The target was a putative auto-transporter adhesin head GIN domain-containing protein from Cytophagales, or possibly one domain of it: MPFAILALSGCSLDDITGNGPIINESRVVDDFHSIRLQIEADVYLLQDDEQTLRVETHENLLSIVDTYVSNGELIIKSNHNIKRARRLKVYISAPDFQNITLTGSGDIESENCLDLDNLNLKITGSGKINLCGMVDSLTASISGSGDINSYGLNAKDVDASLSGSGNIKVTAEESLTIKISGSGDVYYKGDPQINSKISGSGRVIRTY

The starting binder was a 112-residue nanobody, numbered here straight along the chain: EVQLVESGGGLVQAGGSLRLSCVASGIDLSNNAMAWYRQPPGNERDWVATIGRRRTAYADSVKGRFTVSRDNAKNTLYLQMNSLEPEDTATYYCWDFRNEIWGQGTLVTVSS

Modelled complex:
Amino acid sequence: MPFAILALSGCSLDDITGNGPIINESRVVDDFHSIRLQIEADVYLLQDDEQTLRVETHENLLSIVDTYVSNGELIIKSNHNIKRARRLKVYISAPDFQNITLTGSGDIESENCLDLDNLNLKITGSGKINLCGMVDSLTASISGSGDINSYGLNAKDVDASLSGSGNIKVTAEESLTIKISGSGDVYYKGDPQINSKISGSGRVIRTY
Amino acid sequence: EVQLVESGGGLVQAGGSLRLSCVASGIDLSNNAMAWYRQPPGNERDWVATIGRRRTAYADSVKGRFTVSRDNAKNTLYLQMNSLEPEDTATYYCWDFRNEIWGQGTLVTVSS
């Protein structure tokens, strides 16, 4: 007595394309002092005493753009693969920013000038970070071909590490430590004491 | 038109004081990081002082003698220079880190 039991597999999850009207959604999350961007989004940072979080995107993307805090870090990720979005913006205000990590190809920039003690910037991939402000110390690292533009970020002490072919732009007034592994370039303004180590054809270039 | 305009430079004897101003037009300086730089004759521009939202920072050569400040209502950055030395002779420029623009400069000459 042959019975074929038809095992129905559920629908596979499709990649999601942004669709429908652009909506702004305010979100409330735990206190954070650091940011991790894991999707292709435009993130805008405002330093202010009040913490706020707002997502501006297509209506159908709001439920799949996940924003939550883990160990003081705001994580911005997707529960689905976002194939294409014409607009995906995240507006963040907070009193402090200590670590800003960008994984992939998103963009992070400041809406006002930041005034911070220590700041760590990290790109893994090809995304971009562009900040204005004043810090005591800056650590900036790229693994890949992304770009960090912190010419507008006045720092006393800078540690810049570049693995690959991306670019790091810094302003350093007292000290600048540079490590380059590959063919990417570090550009700097200021007149710091410089210590550099280069493995490959990358360059350290002073600009004004 | 967007611009920064420095003023208040001039000739002063060693030990004297000057107050420089940097007035912005076409942009709002409120809460921007701003700096003073100076270019001694025949030399590169050197950092003097930076003012952020809350803090200030100074080059070692001017600490205790120079004070950076601003008046957001007048959209103006200031540099108070006291106990001037001949080595302070330079063209002084203001810089806006957000808009990445320079002023045109004002000359300070300190005679011995």
């Amino acid at each position: 007595m042959p019975f074929a039991i038809l095992a129905l597999s559920g629908c596979s999850l499709d990649d999601i394309t942004g669709n429908g009207p652009i909506i702004n959604e305010s979100r409330v999350v735990d206190d954070f002092h650091s940011i991790r961007l894991q999707i292709e989004a435009d993130v805008y940072l405002l330093q202010d005493d009040e913490q706020t979080l707002r997502v501006e995107t297509h209506e159908n993307l709001l439920s799949i753009v996940d924003t939550y805090v883990s160990n003081g870090e705001l994580i911005i990720k997707s529960n689905h693969n976002i194939k294409r979005a014409r607009r995906l913006k995240v507006y963040i205000s907070a009193p402090d920013f200590q670590n800003i990590t960008l994984t992939g190809s998103g963009d992070i920039e400041s809406e006002n000038c930041l005034d911070l003690d220590n700041l760590n910037l990290k790109i893994t991939g090809s995304g971009k970070i562009n900040l204005c402000g004043m810090v005591d110390s800056l650590t900036a690292s790229i693994s890949g071909s992304g770009d960090i533009n912190s010419y507008g970020l006045n720092a006393k002490d800078v540690d810049a590490s570049l693995s690959g072919s991306g670019n790091i732009k810094v302003t350093a007034e007292e000290s600048l430590t540079i490590k380059i592994s590959g063919s990417g370039d570090v550009y700097y303004k200021g007149d710091p004491q410089i210590n550099s180590k280069i493995s490959g054809s990358g360059r350290v270039i002073r600009t004004y | 038109e967007v611009q920064l305009v420095e003023s208040g430079g001039g000739l002063v004897q060693a030990g004297g004081s000057l107050r420089l101003s940097c007035v912005a037009s076409g942009i709002d300086l409120s809460n921007n990081a701003m700096a003073w730089y100076r270019q001694p004759p025949g030399n590169e521009r050197d950092w003097v002082a930076t003012i952020g939202r809350r803090r200030t920072a100074y080059a070692d050569s001017v600490k205790g003698r120079f004070t950076v400040s601003r008046d957001n209502a007048k959209n103006t950055l200031y540099l108070q220079m006291n106990s001037l030395e001949p080595e302070d002779t330079a063209t002084y420029y203001c810089w806006d880190f957000r808009n990445e623009i320079w002023g045109q400069g004002t000359l300070v000459t300190v005679s011995s």

The site spanned strands and loops of the target. The binder's CDR2 loop met an acidic stretch containing the target's Asp49, Asp115 and Asp136, CDR1 and CDR3 lay near its Cys113, and the framework reached to its Glu173 and Arg206. All structures and outcomes that follow were computed, not measured. Each step mutated the best design so far, called the reference, and was compared with it.

The binder was first altered in CDR2, from arginine 53 to asparagine. Its predicted grip on the target loosened. Arg53 had rested against the target's Gln47 and Asp115, with a backbone hydrogen bond to the latter. The shorter asparagine traded these for a hydrogen bond to the target's Cys113 backbone, apparently a poor exchange.

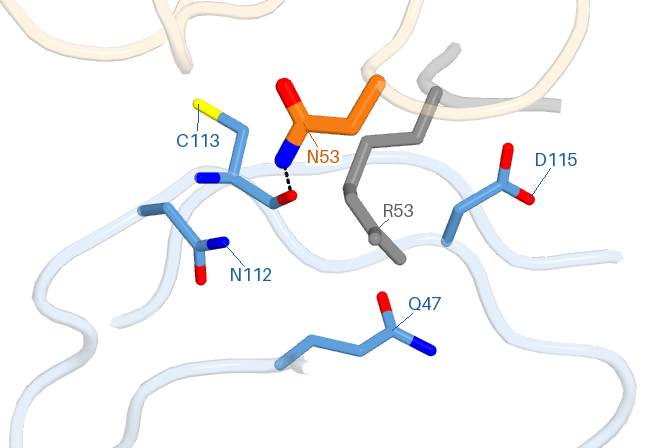
Arginine 53 to asparagine near the target's Gln47, Cys113 and Asp115, with the old side chain gray, the new one orange and target residues blue. Each close-up shows one of several predicted models, with close polar atoms joined by dashes; the discussion ignores those that don't recur across predictions.

With alanine 57 to lysine in CDR2, the binder's modelled hold weakened. Alanine had only grazed the target, whereas lysine lay against its Met134 and formed a salt bridge with its Asp136. The binder's Thr50 lost a hydrogen bond to the target's Asn154, but the contacts did not clearly explain the decline.

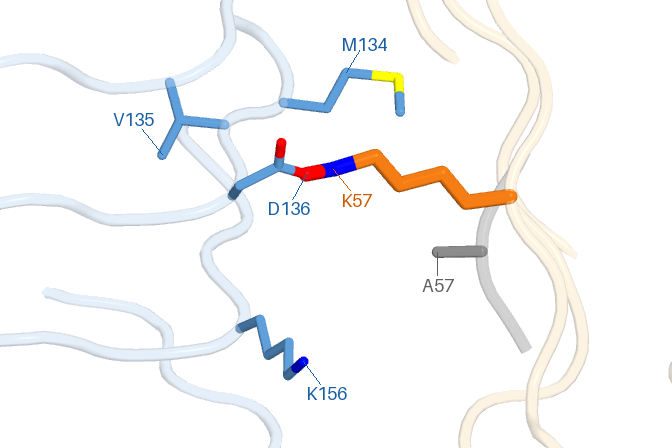
Alanine 57 to lysine beside the target's Met134, Asp136 and Lys156.

Predicted affinity following asparagine 31 to tryptophan in CDR1 and threonine 50 to histidine in CDR2 turned out far lower. Asn31 had brushed the target's Cys113, and Thr50 had touched its Met134 and Asn154. The variant could not be placed reliably, and either bulky ring may have crowded the interface.

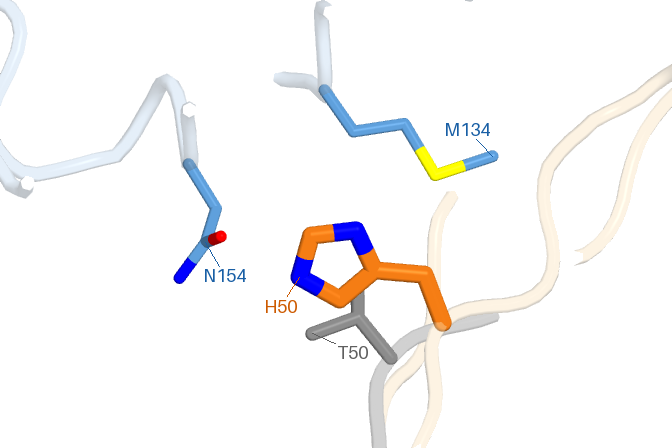
Threonine 50 to histidine beside the target's Met134 and Asn154.

Arginine 98 to serine in CDR3 sent computed binding down against the reference. Arginine had hydrogen-bonded to the target's Glu111 backbone and lain across its Cys113 and Cys132. Serine hardly reached the cysteines, suggesting that this patch needed a larger side chain.

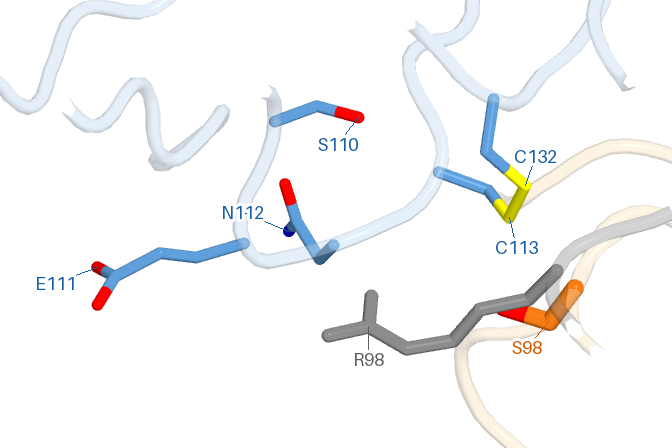
Arginine 98 to serine near the target's Glu111, Cys113 and Cys132.

The next step changed the binder's arginine 53 to lysine, and the predicted grip slackened. Lysine kept the charge and the backbone bond to the target's Asp115, but it hydrogen-bonded to the backbone of Gln47 instead of nestling against that residue. Positive charge alone seemed insufficient here.

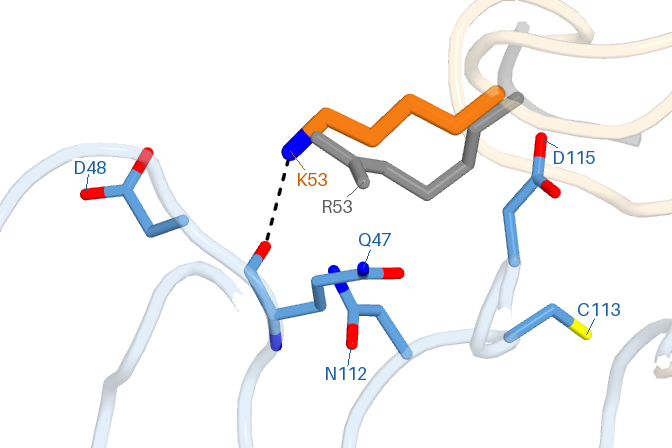
Arginine 53 to lysine near the target's Gln47 and Asp115.

With glycine 52 to methionine in CDR2, plus phenylalanine 97 to glutamate and arginine 98 to phenylalanine in CDR3, the modelled hold tightened. Where glycine had made little contact, methionine filled in against the target's Cys113, Asp115, Gly133 and Met134. Phe98 spread over the target's Ser110 through Cys113 and its Cys132, while position 97 left the target's Gly152 and Asn154 for Cys113.

The binder also shifted, giving up framework bonds to the target's Glu173 and Arg206. Its Asn31 gained a hydrogen bond to the target's Asp48, and its Arg53 a salt bridge to Asp49. Burying more nonpolar surface around the cysteines plausibly helped, though no single mutation could be credited. This variant became the reference.

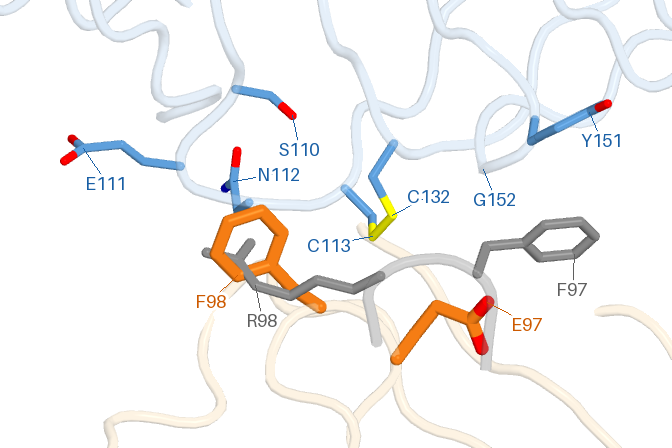
Arginine 98 to phenylalanine and phenylalanine 97 to glutamate near the target's Ser110 through Cys113, Cys132 and Gly152.

Computed affinity after arginine 53 to lysine and phenylalanine 98 to isoleucine on the binder was much lower, and no dependable binding position emerged. Lysine had already fared poorly alone, and branched isoleucine probably could not cover the target's cysteine patch as the flat ring had.

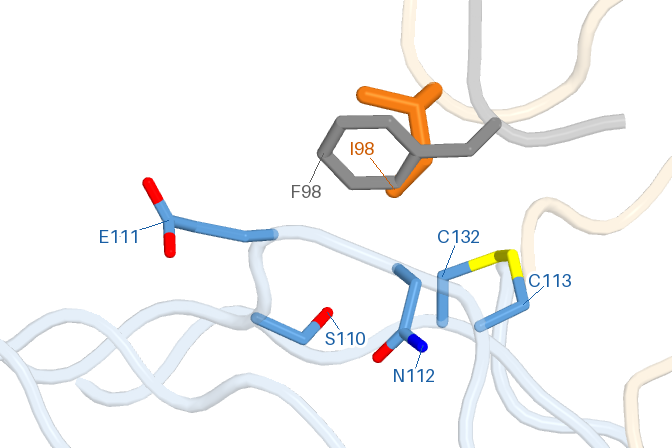
Phenylalanine 98 to isoleucine beside the target's Ser110 through Cys113 and Cys132.

Arginine 55 to tyrosine in CDR2 took predicted binding far below the reference. Arg55 had formed salt bridges with the target's Asp115 and Asp136, hydrogen-bonded to its Leu116 backbone and leaned on its Met134. The variant had no trustworthy placement, presumably because a neutral ring could not satisfy this acidic pocket.

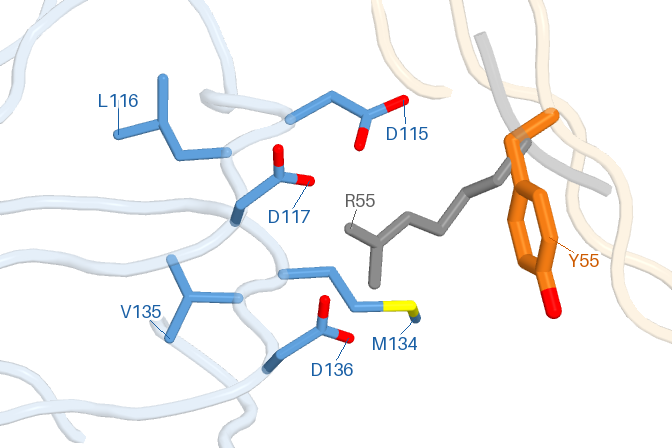
Arginine 55 to tyrosine, laid onto the earlier design's pose, near the target's Asp115, Leu116, Met134 and Asp136.

The binder was then altered from phenylalanine 98 to tyrosine, which loosened its computed grip. Tyrosine gained a hydrogen bond to the target's Ser110 backbone but lost touch with its Cys132. Accommodating the hydroxyl may have drawn the ring off that cysteine.

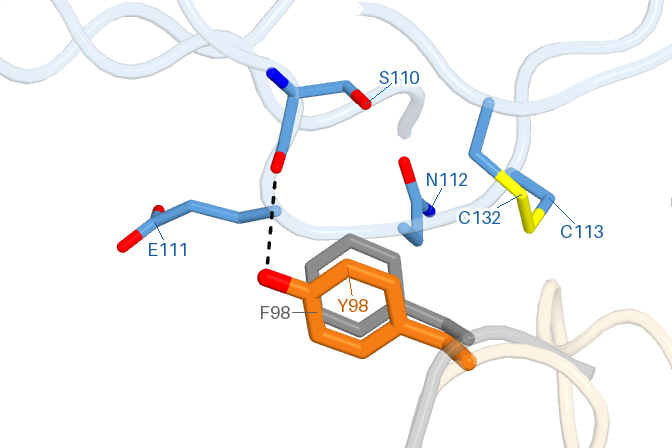
Phenylalanine 98 to tyrosine near the target's Ser110, Cys113 and Cys132.

With the binder's asparagine 31 to glycine, arginine 53 to valine and glutamate 97 to proline, the predicted hold weakened greatly. Neither Gly31 nor Val53 kept a lasting contact, so their predecessors' links to the target's Gln47, Asp48, Asp49 and Asp115 vanished. Pro97 settled against the target's Cys132 and Gly152. The binder shifted, and its Arg54 and Arg55 lost their backbone bonds to the target's Asp115, losses that new contacts elsewhere apparently could not offset.

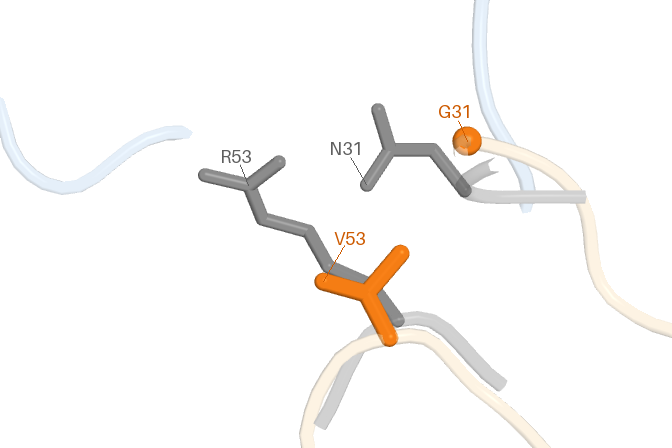
Arginine 53 to valine and asparagine 31 to glycine, with the old binder laid onto the new pose and no target residue close enough to draw.

Modelled affinity following alanine 33 to isoleucine in CDR1, arginine 55 to tyrosine and phenylalanine 98 to methionine turned out far lower. Ala33 and Phe98 had both touched the target's Cys113, but the variant's contacts could not be established. Tyr55 had been very costly alone and might account for the whole drop.

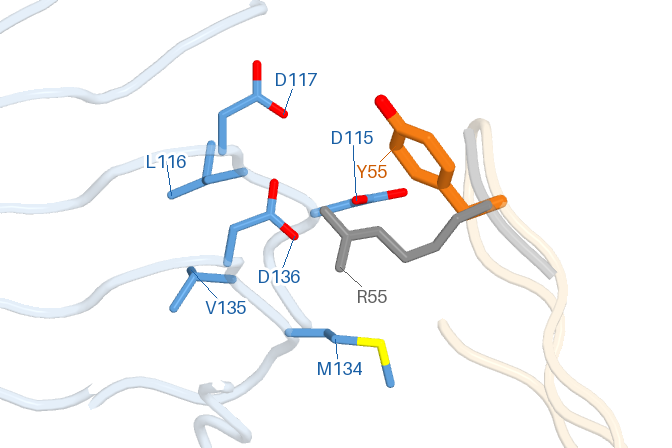
Arginine 55 to tyrosine, laid onto the earlier design's pose, beside the target's Asp115 and Asp136.

Phenylalanine 98 to leucine on the binder brought predicted binding down. Leucine still met the target's Glu111 and Asn112 but missed its Ser110 and both cysteines. Being nonpolar was apparently not enough without the ring's breadth.

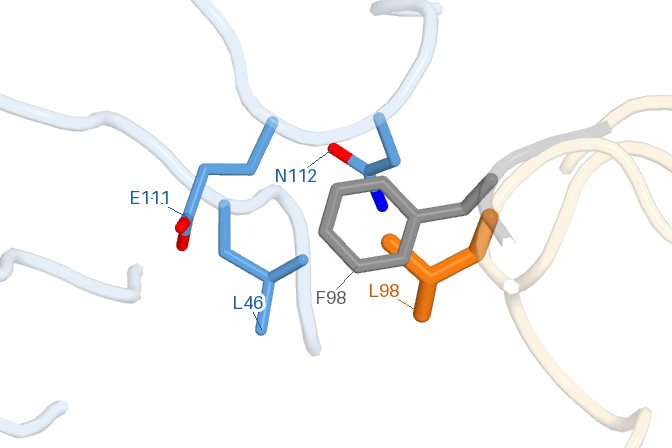
Phenylalanine 98 to leucine, with the old binder laid onto the new pose, near the target's Leu46, Glu111 and Asn112.

The binder next received asparagine 31 to isoleucine and arginine 53 to isoleucine. Its modelled grip tightened. Ile31 replaced a hydrogen bond to the target's Asp48 with close packing against Leu46 and Asp48, and its backbone bonded to the target's Asn112. Ile53 gave up the target's Asp49 and Asp115 but stayed against Gln47, a contact that asparagine, lysine and valine had all lost. Snug nonpolar fit may have outweighed the lost polar bonds, although the two mutations were not separated. Both entered the reference.

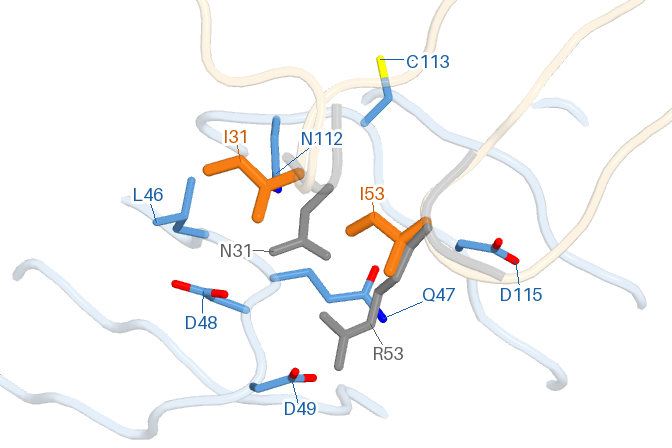
Arginine 53 to isoleucine and asparagine 31 to isoleucine near the target's Leu46 through Asp49 and Asn112.

With the binder's isoleucine 31 to leucine, arginine 55 to lysine and phenylalanine 98 to tyrosine, the computed hold fell sharply, leaving no credible docked arrangement. Tyr98 had already been unfavorable alone. Lysine also lacks arginine's broad guanidinium group and might not span the target's Asp115 and Asp136, but the blame could not be apportioned.

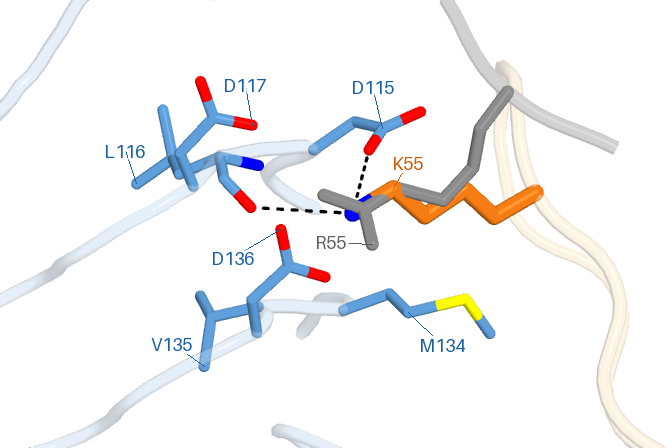
Arginine 55 to lysine near the target's Asp115, Leu116 and Asp136.

Predicted affinity following serine 30 to arginine in CDR1 turned out higher. Serine had made no consistent contact, whereas the long, positive arginine reached the target's Asp48 and formed a salt bridge. It seemed to add an interaction without sacrificing any, and it was carried into the reference.

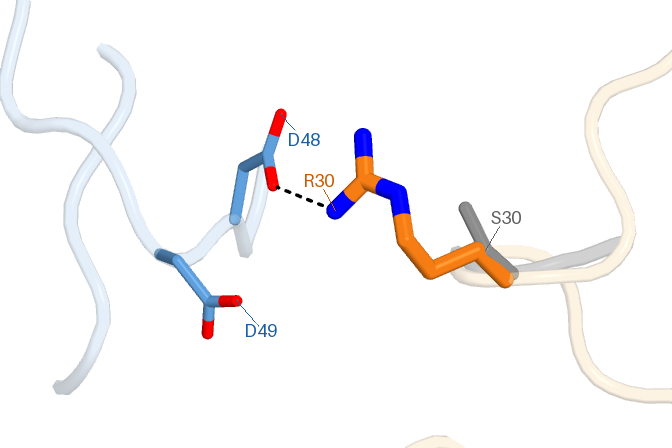
Serine 30 to arginine beside the target's Asp48 and Asp49.

Isoleucine 31 to tyrosine with arginine 54 to lysine in CDR2 put computed binding far below the reference. Tyr31 hydrogen-bonded to the target's Asp48 but lost its Leu46, and the binder's Arg30 lost its salt bridge. Lys54 kept arginine's contacts with the target's Asp115 and added a salt bridge to Asp117. The disruption around Asp48 was a plausible cause, though neither mutation was tested alone.

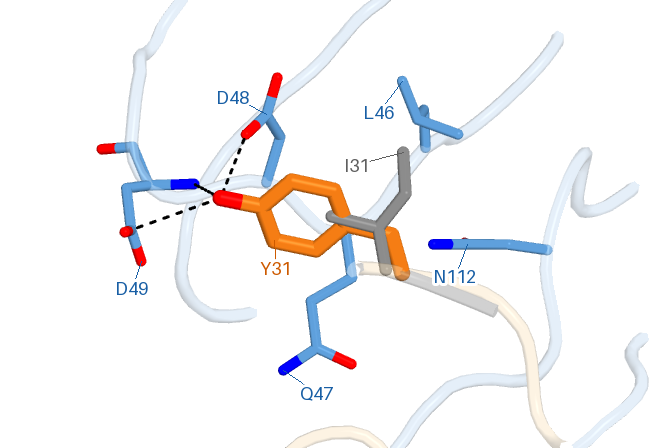
Isoleucine 31 to tyrosine near the target's Leu46, Asp48 and Asn112.

The binder was altered by isoleucine 31 to leucine and glutamate 97 to serine, and its predicted grip loosened. Leucine kept isoleucine's contacts with the target's Leu46, Asp48 and Asn112. Serine only skimmed the target's Cys113, which the binder's Ala33 now touched again. The shorter side chain at 97 may have been responsible, but a subtler misfit of leucine remained possible.

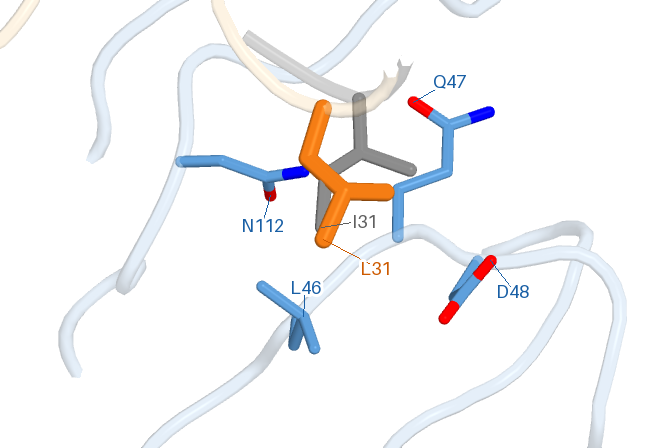
Isoleucine 31 to leucine near the target's Leu46, Asp48 and Asn112.

With the binder's arginine 55 to asparagine, the modelled hold became much weaker. Asparagine still hydrogen-bonded to the target's Asp115, but the salt bridges disappeared, along with the contacts to Leu116 and Met134. Like the tyrosine result, this suggested that the pocket needed a long, positively charged side chain.

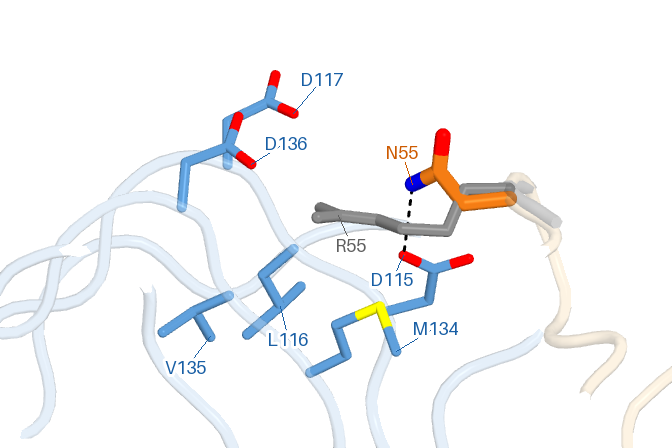
Arginine 55 to asparagine near the target's Asp115, Leu116, Met134 and Asp136.

The best design overall carried Arg30, Ile31, Met52, Ile53, Glu97 and Phe98, and was predicted to bind far better than the start, with a confidently modelled interface: EVQLVESGGGLVQAGGSLRLSCVASGIDLRINAMAWYRQPPGNERDWVATIMIRRTAYADSVKGRFTVSRDNAKNTLYLQMNSLEPEDTATYYCWDEFNEIWGQGTLVTVSS

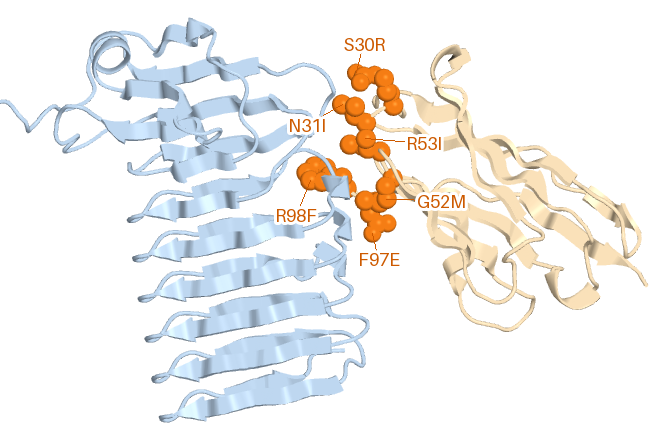
The whole final complex, with the target pale blue, the binder pale orange and side chains that differ from the start as orange spheres.

For this target, the predictions favored close packing around its cysteines, flanked by arginines facing its aspartates. The clearest preferences on the binder were Arg55, bridging the target's Asp115 and Asp136; Phe98, covering its Ser110 through Cys113 and Cys132; and Arg30, pairing with its Asp48. The binder's backbone at 54 and 55 also held the target's Asp115. Supported only in combination were Met52 against the target's Cys113 and Met134, Glu97 against its Cys113, Ile31 against its Leu46 and Asp48, and Ile53 against its Gln47.

The predictions disfavored replacing the binder's Arg55, putting a smaller or hydroxyl-bearing side chain at 98, and using asparagine or lysine at 53 or lysine at 57. Variants with a large aromatic ring at 31 also fared poorly, though always alongside another mutation. A new hydrogen bond or salt bridge was no assurance of better predicted binding, especially when it displaced an existing contact.